The target is a bacterial DUF2853 family protein, with this sequence: MSKRDDLIAKYADDLKNKCGMTPDMDLLTKVTIGCGPSIYNDDASTVAGSQASELETVKNNFLMKKLGLADGPQLMDGINSVIETYGKSERSKYRAVVYYMLTKHFGKESTYG

The minibinder starts from this sequence: SNYTKEDVFNIVKMLLEKHGLDTPENLERIEIMKEARNDALQQNFLAKMFKKATPEKAIKILKEAVEWYEEEEAEQ

A model of the two together, with the target as the first chain:
């Protein structure tokens, strides 16, 4: 079992137990692969929801560039909604879980399909 | 702003050279990362990681990235 498979299992657990979602394992796997090698680094594999610069990175690099969404207030609204669902005080918000939730929030599953 | 593969290279190579850590082993890790297929999101993350890394952290990041790429190769 690979390190990536171990991480995917942890992500599925967070989606179920912290975010109240039933994970689509095919989509979660594709989102995880799309994050690339940075998620093997502990610091880069998480999002600090209290850091404005990290949320700006999610908006610009993920929502706009990867998912192809136009800029607008709905982008930060979606990010804030996902952060709140995961738990505003939760320090270990996995980037792959945040990206999975945003992909579903904006209906952009086709990016991975 | 977007970072190219060449930008990521230059960041990590210059950091290691400055500290005398551009060993043949670390240069091979950089070459493996250079040959990998990364999209813009992946490139931007790697670049930001290396821009703020100490030399020790940069070597850790290189090792982790190589592990990721080797797992992808093995799964095909």
């Amino acid at each position: 079992m690979s390190k990536r498979d171990d991480l995917i299992a942890k992500y599925a657990d967070d989606l179920k137990n912290k975010c109240g979602m039933t994970p689509d394992m095919d989509l979660l796997t594709k989102v995880t692969i799309g994050c690339g090698p940075s998620i093997y680094n502990d610091d880069a594999s998480t999002v600090a929801g209290s850091q404005a610069s990290e949320l700006e990175t999610v908006k610009n690099n993920f929502l706009m560039k990867k998912l192809g969404l136009a800029d607008g207030p709905q982008l930060m609204d979606g990010i804030n909604s996902v952060i709140e669902t995961y738990g505003k005080s939760e320090r270990s918000k996995y980037r792959a879980v945040v990206y999975y939730m945003l992909t579903k929030h904006f209906g952009k599953e086709s990016t991975y399909g | 702003s977007n970072y190219t593969k060449e930008d990521v290279f230059n960041i990590v190579k210059m950091l290691l050279e400055k500290h005398g850590l551009d060993t043949p082993e670390n240069l091979e890790r950089i070459e493996i990362m250079k040959e990998a297929r990364n999209d813009a999101l992946q490139q931007n993350f790697l670049a930001k990681m290396f821009k703020k890394a100490t030399p020790e952290k940069a070597i850790k990041i290189l090792k982790e990235a190589v592990e990721w790429y080797e797992e992808e190769e093995a799964e095909q």

Every structure and every effect on binding described here is computed, not measured.

Our first candidate is E71S, in the binder's fourth helix. E71 rests against the target's S2 and Y40, and hydrogen-bonds to Y40 and the backbone of K3. The edit is predicted to be deleterious, so the starting design remains the parent, the best design so far. Serine only grazes target R4, and is probably too short to replace the glutamate's contacts.

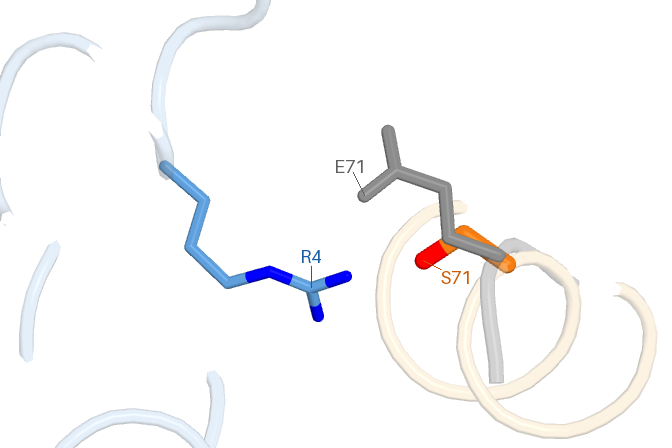
E71S beside target R4, with the old side chain in gray, the new one in orange and the target in blue. These views use one predicted model apiece and draw its polar contacts as dashes; only those that persist from model to model count as bonds in the text.

Next comes Q42R, in the third helix, where glutamine hydrogen-bonds to the backbone of target G34 and lies along C35 and G36. This candidate ranks lower and is set aside. Arginine bonds to the target backbone at both I33 and G34 but loses C35, which suggests that fit matters more here than extra hydrogen bonding.

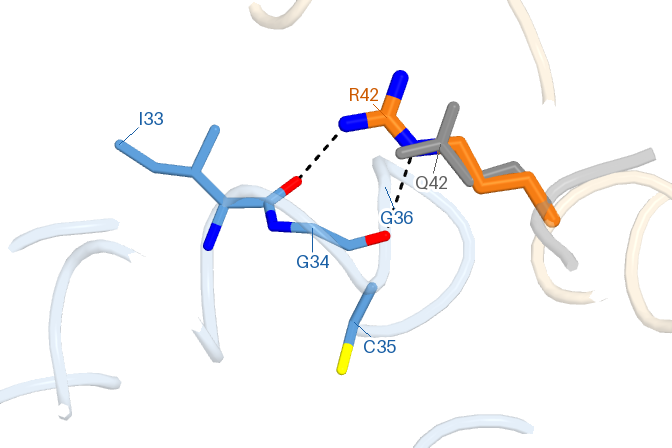
Q42R with target I33, G34, C35 and G36.

Now take W68T. This fourth-helix tryptophan sits among the target's R4, I33, G36, P37, I39 and Y40. The result is a large predicted loss, and the binder can no longer be placed reliably. A small, polar threonine presumably leaves this mostly nonpolar patch uncovered.

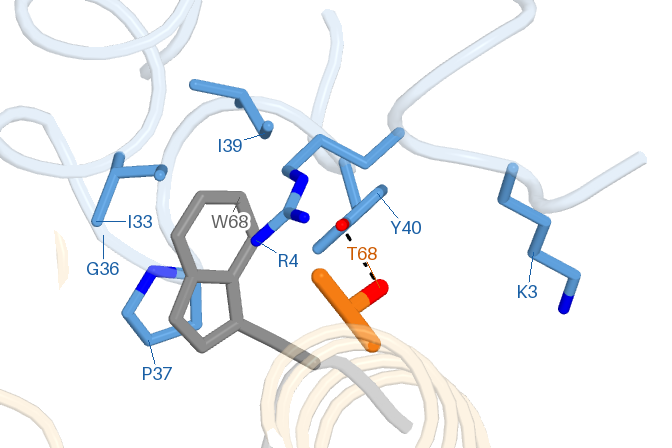
W68T among target K3, R4, I33, G36, P37, I39 and Y40.

The following candidate combines D39Q and Q42R. D39, in a binder loop, forms a salt bridge with target K66, while Q42 holds the target backbone at G34. The pair ranks far lower, with no dependable model of the complex. Removing the charge may add to the cost already seen for arginine, but D39Q is not tested alone.

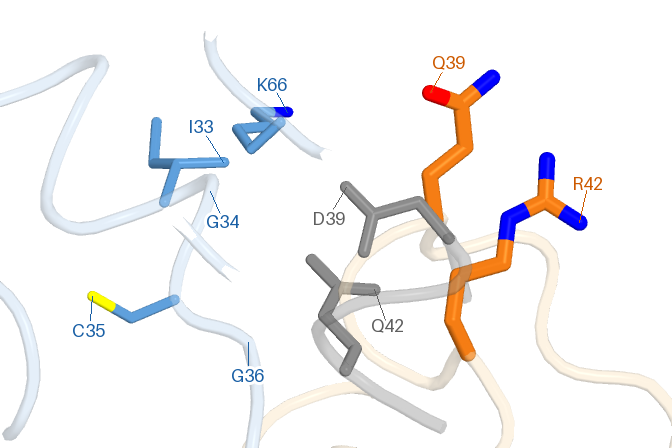
D39Q and Q42R with target K66 and I33 through G36.

With W68F, we return to the tryptophan that covers the patch around target P37. The modelled interaction gets stronger, and this candidate becomes the parent. Phenylalanine touches the same target residues, so the smaller aromatic ring may simply settle in better. Elsewhere, binder L41 gains contact with target Y99 and binder E71 bonds to target S2, while binder E64 lets go of target N41.

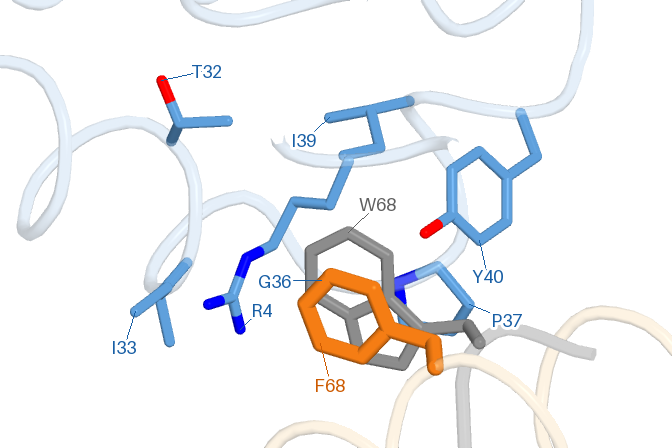
W68F among target R4, T32, I33, G36, P37, I39 and Y40.

What about F68L? The new parent's ring spans target R4, I33, G36, P37, I39 and Y40. Predicted binding is much weaker with leucine, and no trustworthy arrangement emerges, so F68 stays. Being hydrophobic is apparently not enough here: the patch seems to call for a broad, flat ring.

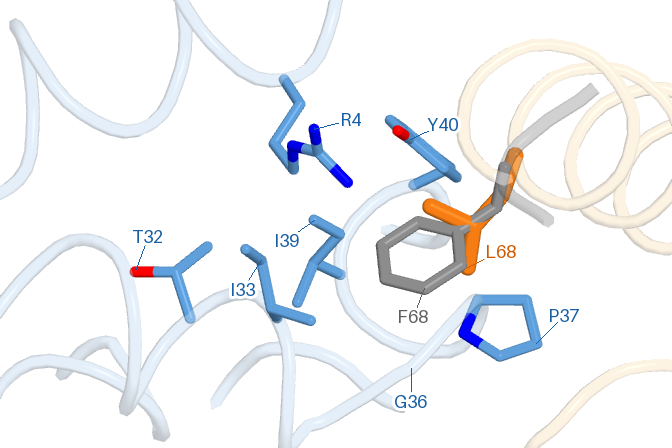
F68L with the target patch around I33, P37 and Y40.

Near the end of the fourth helix, E75W replaces a glutamate that pairs with target R4 but also lies near the negative D5. The edit is predicted to be neutral and is not kept. Tryptophan only brushes target R4 and I33. Binder E71 takes over the salt bridge to R4, which, along with relief from D5, may offset the loss.

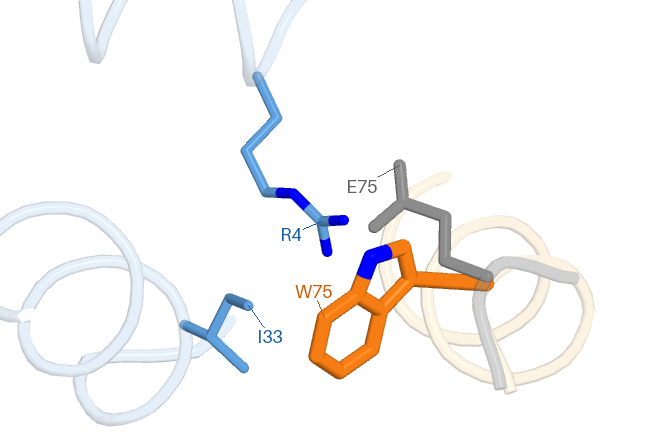
E75W near target R4 and I33.

E64K and E75K together reverse two charges on that helix. In the parent, E64 leans on target Y40 and E75 pairs with target R4. This is predicted to be strongly deleterious, and leaves the binder's position uncertain. The lysines plausibly repel the target's K3 and R4, though we cannot divide the effect between them.

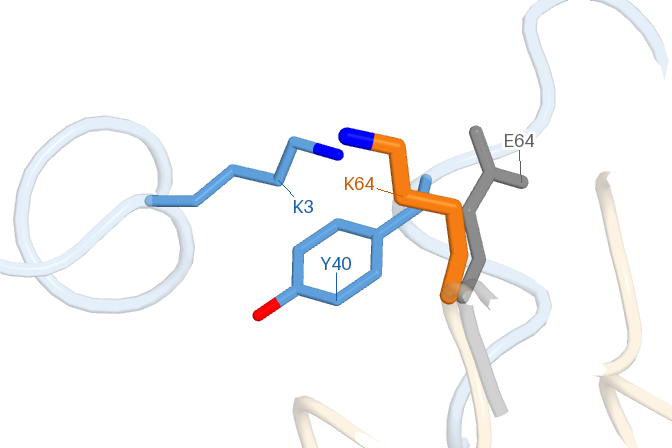
E64K with target K3 and Y40.

Back in the third helix, L41Y changes a leucine that touches target N61 and Y99. The candidate ranks far below the parent. Yet tyrosine keeps those neighbors, reaches target C35 and adds a hydrogen bond to Y99. The contacts do not explain this result.

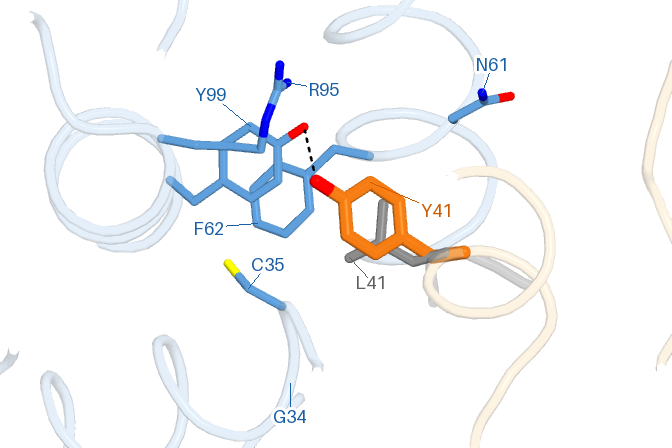
L41Y among target G34, C35, N61, F62, R95 and Y99.

One position along is Q42A. In this parent, the glutamine hydrogen-bonds to the target backbone at I33 and G34 and lies against G34 through G36. The modelled interaction gets weaker. Alanine scarcely reaches that stretch, and its methyl group cannot form hydrogen bonds. Together with the arginine result, this suggests that glutamine offers both suitable length and suitable polarity.

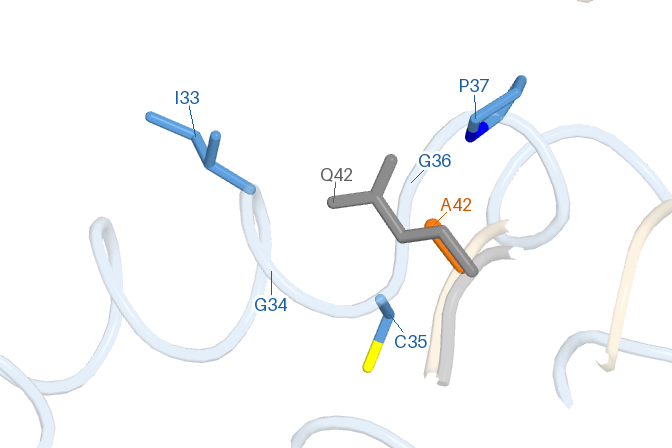
Q42A beside target I33 through P37.

N2W takes us to the loop at the start of the binder, where asparagine hydrogen-bonds to target K65. Here we get a large predicted loss. Tryptophan lies against target N61 and K65 without that bond, while binder L41 loses target Y99 and binder Q42 loses target C35. The bulky ring may disturb how the third helix sits.

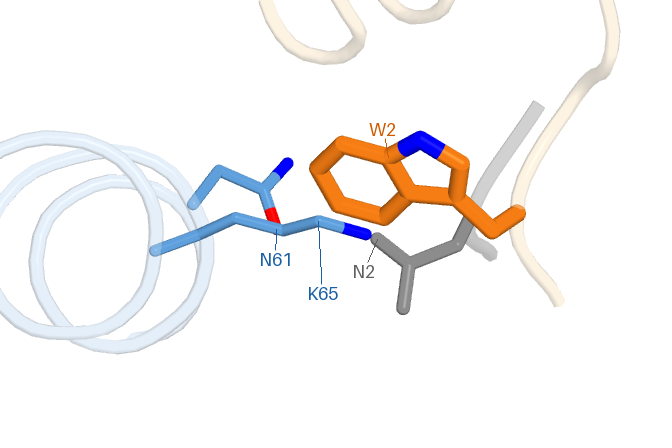
N2W with target N61 and K65.

Consider F68M, again at the ring lying over target I33, P37 and their neighbors. Predicted binding is far weaker, and the complex has no well-defined geometry. Methionine is nonpolar and flexible but, like leucine and threonine, has no aromatic face, which supports the idea that this patch favors a ring.

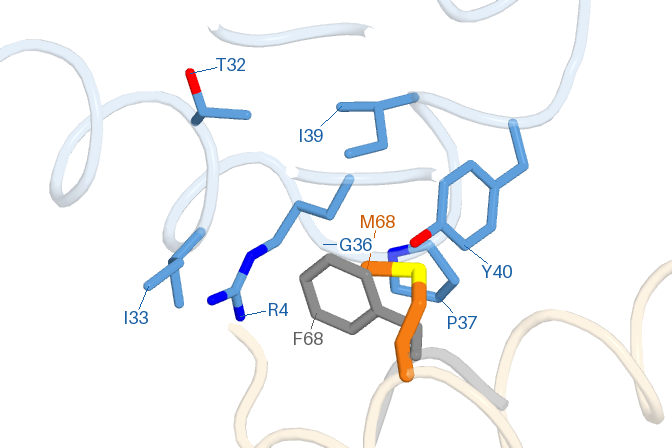
F68M among target R4, T32, I33, G36, P37, I39 and Y40.

The edit A40D puts a negative charge on a third-helix residue that only skims target K65. It ranks lower, so alanine stays. Despite the nearby lysine, aspartate makes no lasting contact with the target. The cause of the loss is unclear, but placing opposite charges near each other evidently does not guarantee a salt bridge.

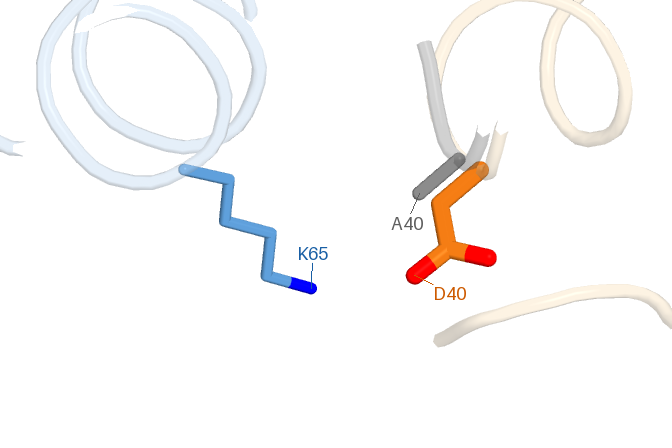
A40D near target K65.

L46I moves the branch point of a third-helix side chain that rests on target P37. Predicted binding is essentially unchanged, and the parent stands. Isoleucine has no consistent target contact, and binder N2 loses its bond to target K65. Meanwhile, binder N44 reaches target N61 and binder K48 meets target D43 and A44, so gains and losses may cancel.

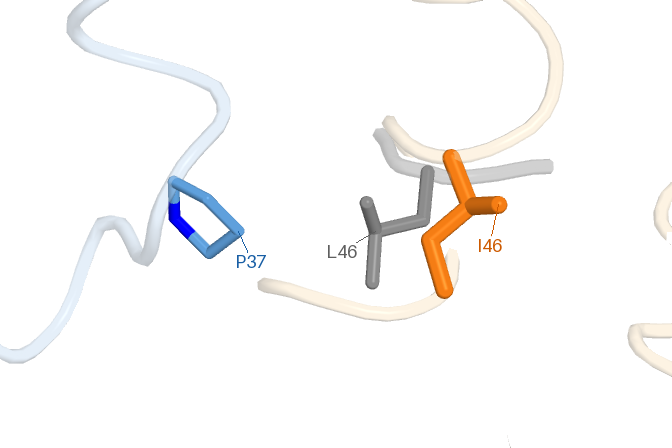
L46I beside target P37.

Another candidate pairs R37I with F45L. R37 is in a binder loop with no regular target partner, and F45, in the third helix, touches target S38 and R95. The pair brings a predicted gain, and both edits pass into the parent. I37 also stays clear of the target, and L45 keeps the ring's partners. Nearby, binder K48 gains a salt bridge to target E54 and binder N44 settles against target N61, though some contacts go, including binder N2's hydrogen bond. The smaller leucine may let the helix reseat, but neither edit can be credited alone.

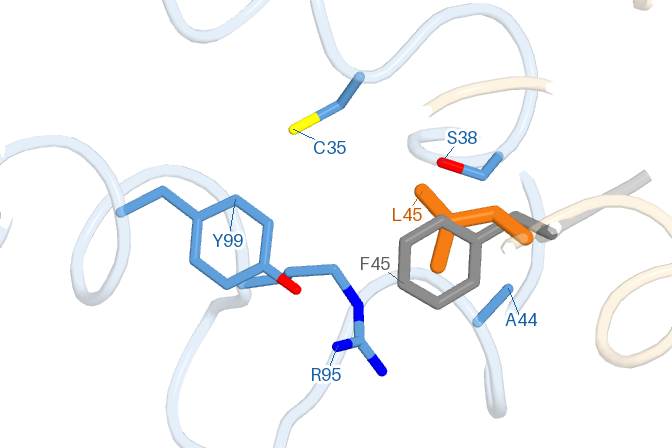
F45L among target C35, S38, A44, R95 and Y99.

From there, we try M49Y with E71G. M49, in the third helix, contacts target P37, S38 and N41, while E71 bonds to target S2 and sits by R4 and D5. The modelled interaction becomes much weaker. The binder shifts: Y49 keeps only target N41, G71 hardly touches anything, and L45 comes away from target S38 and R95. The rigid ring may fit poorly, glycine may loosen the helix, or both.

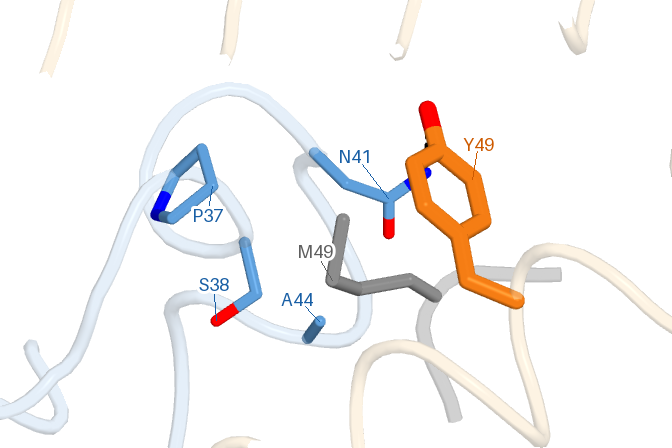
M49Y with target P37, S38, N41 and A44.

E72L changes a fourth-helix glutamate that, in the current parent, lies against target I33. The edit is predicted to be beneficial and is carried forward. Leucine touches the same isoleucine, and the likely advantage is that a nonpolar side chain suits this neighbor better than a charged one that prefers water.

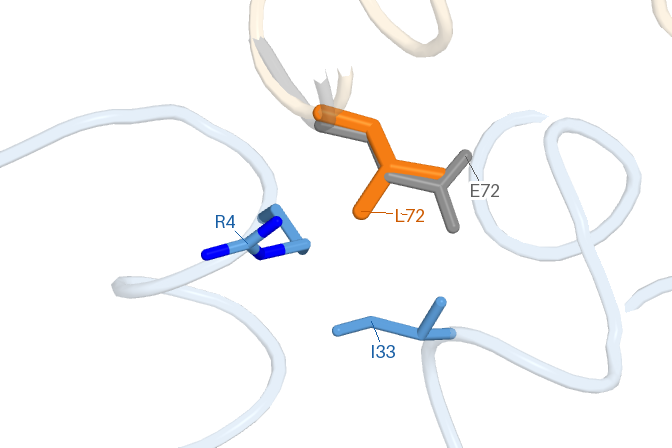
E72L with target R4 and I33.

Now combine N44D and E64Q. N44 touches and hydrogen-bonds to target N61, while E64 pairs with target K3 and leans on Y40. The candidate ranks about level with the parent and is not adopted. D44 trades its hydrogen bond for a salt bridge to target K65, and Q64 keeps target Y40 but gives up the bridge to K3. These changes may balance, or each may matter little.

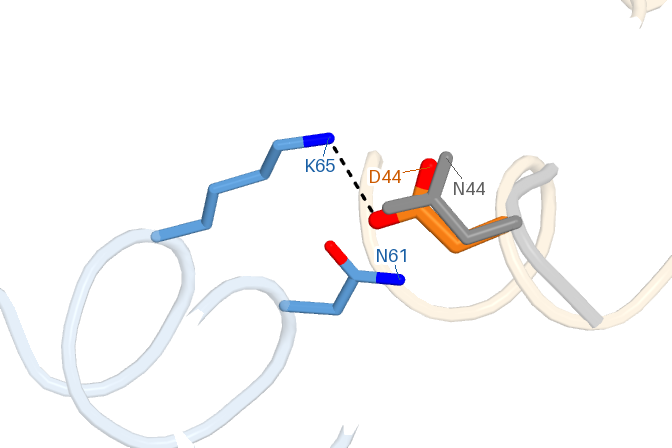
N44D with target N61 and K65.

The best design overall carries R37I, F45L, W68F and E72L. It ranks far higher than the start, and its interface is predicted with confidence.

Here is its sequence: SNYTKEDVFNIVKMLLEKHGLDTPENLERIEIMKEAINDALQQNLLAKMFKKATPEKAIKILKEAVEFYEELEAEQ

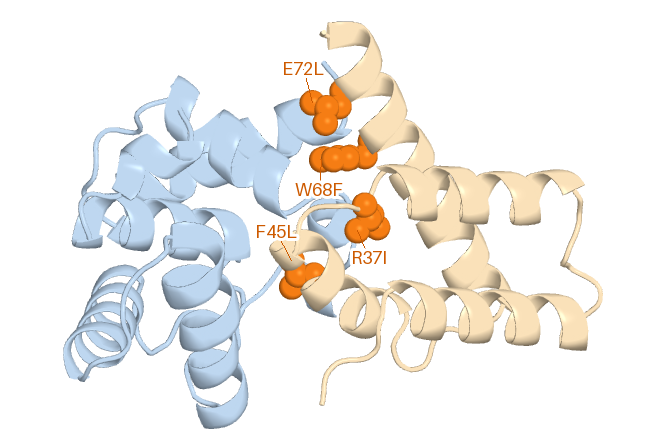
The whole final complex, with the target in pale blue, the binder in pale orange and the side chains that differ from the start as orange spheres.

So what does this target want from a binder? Above all, the predictions favor an aromatic ring at binder position 68, covering target I33, G36, P37, I39 and Y40, with phenylalanine ahead of tryptophan. Around it, they favor a nonpolar leucine at 72 against target I33, while binder M49, A65 and Y69 help surround target P37.

On the binder's third helix, they favor glutamine at 42 to hydrogen-bond with the target backbone, and leucine over tyrosine at 41. Leucine also suits 45, at least alongside isoleucine at 37. At the edges, the best model matches charges: binder D39, E64 and E75 meet target K66, K3 and R4 respectively, and binder K48 meets target E54. Some of these bridges appear replaceable, while glutamate is preferred to serine at binder position 71.

The predictions argue against nonaromatic residues at binder position 68, tryptophan at 2 and aspartate at 40. They also disfavor lysines together at 64 and 75, and tyrosine at 49 combined with glycine at 71. Throughout, they tend to favor a side chain whose shape and polarity match its patch over one that merely adds contacts.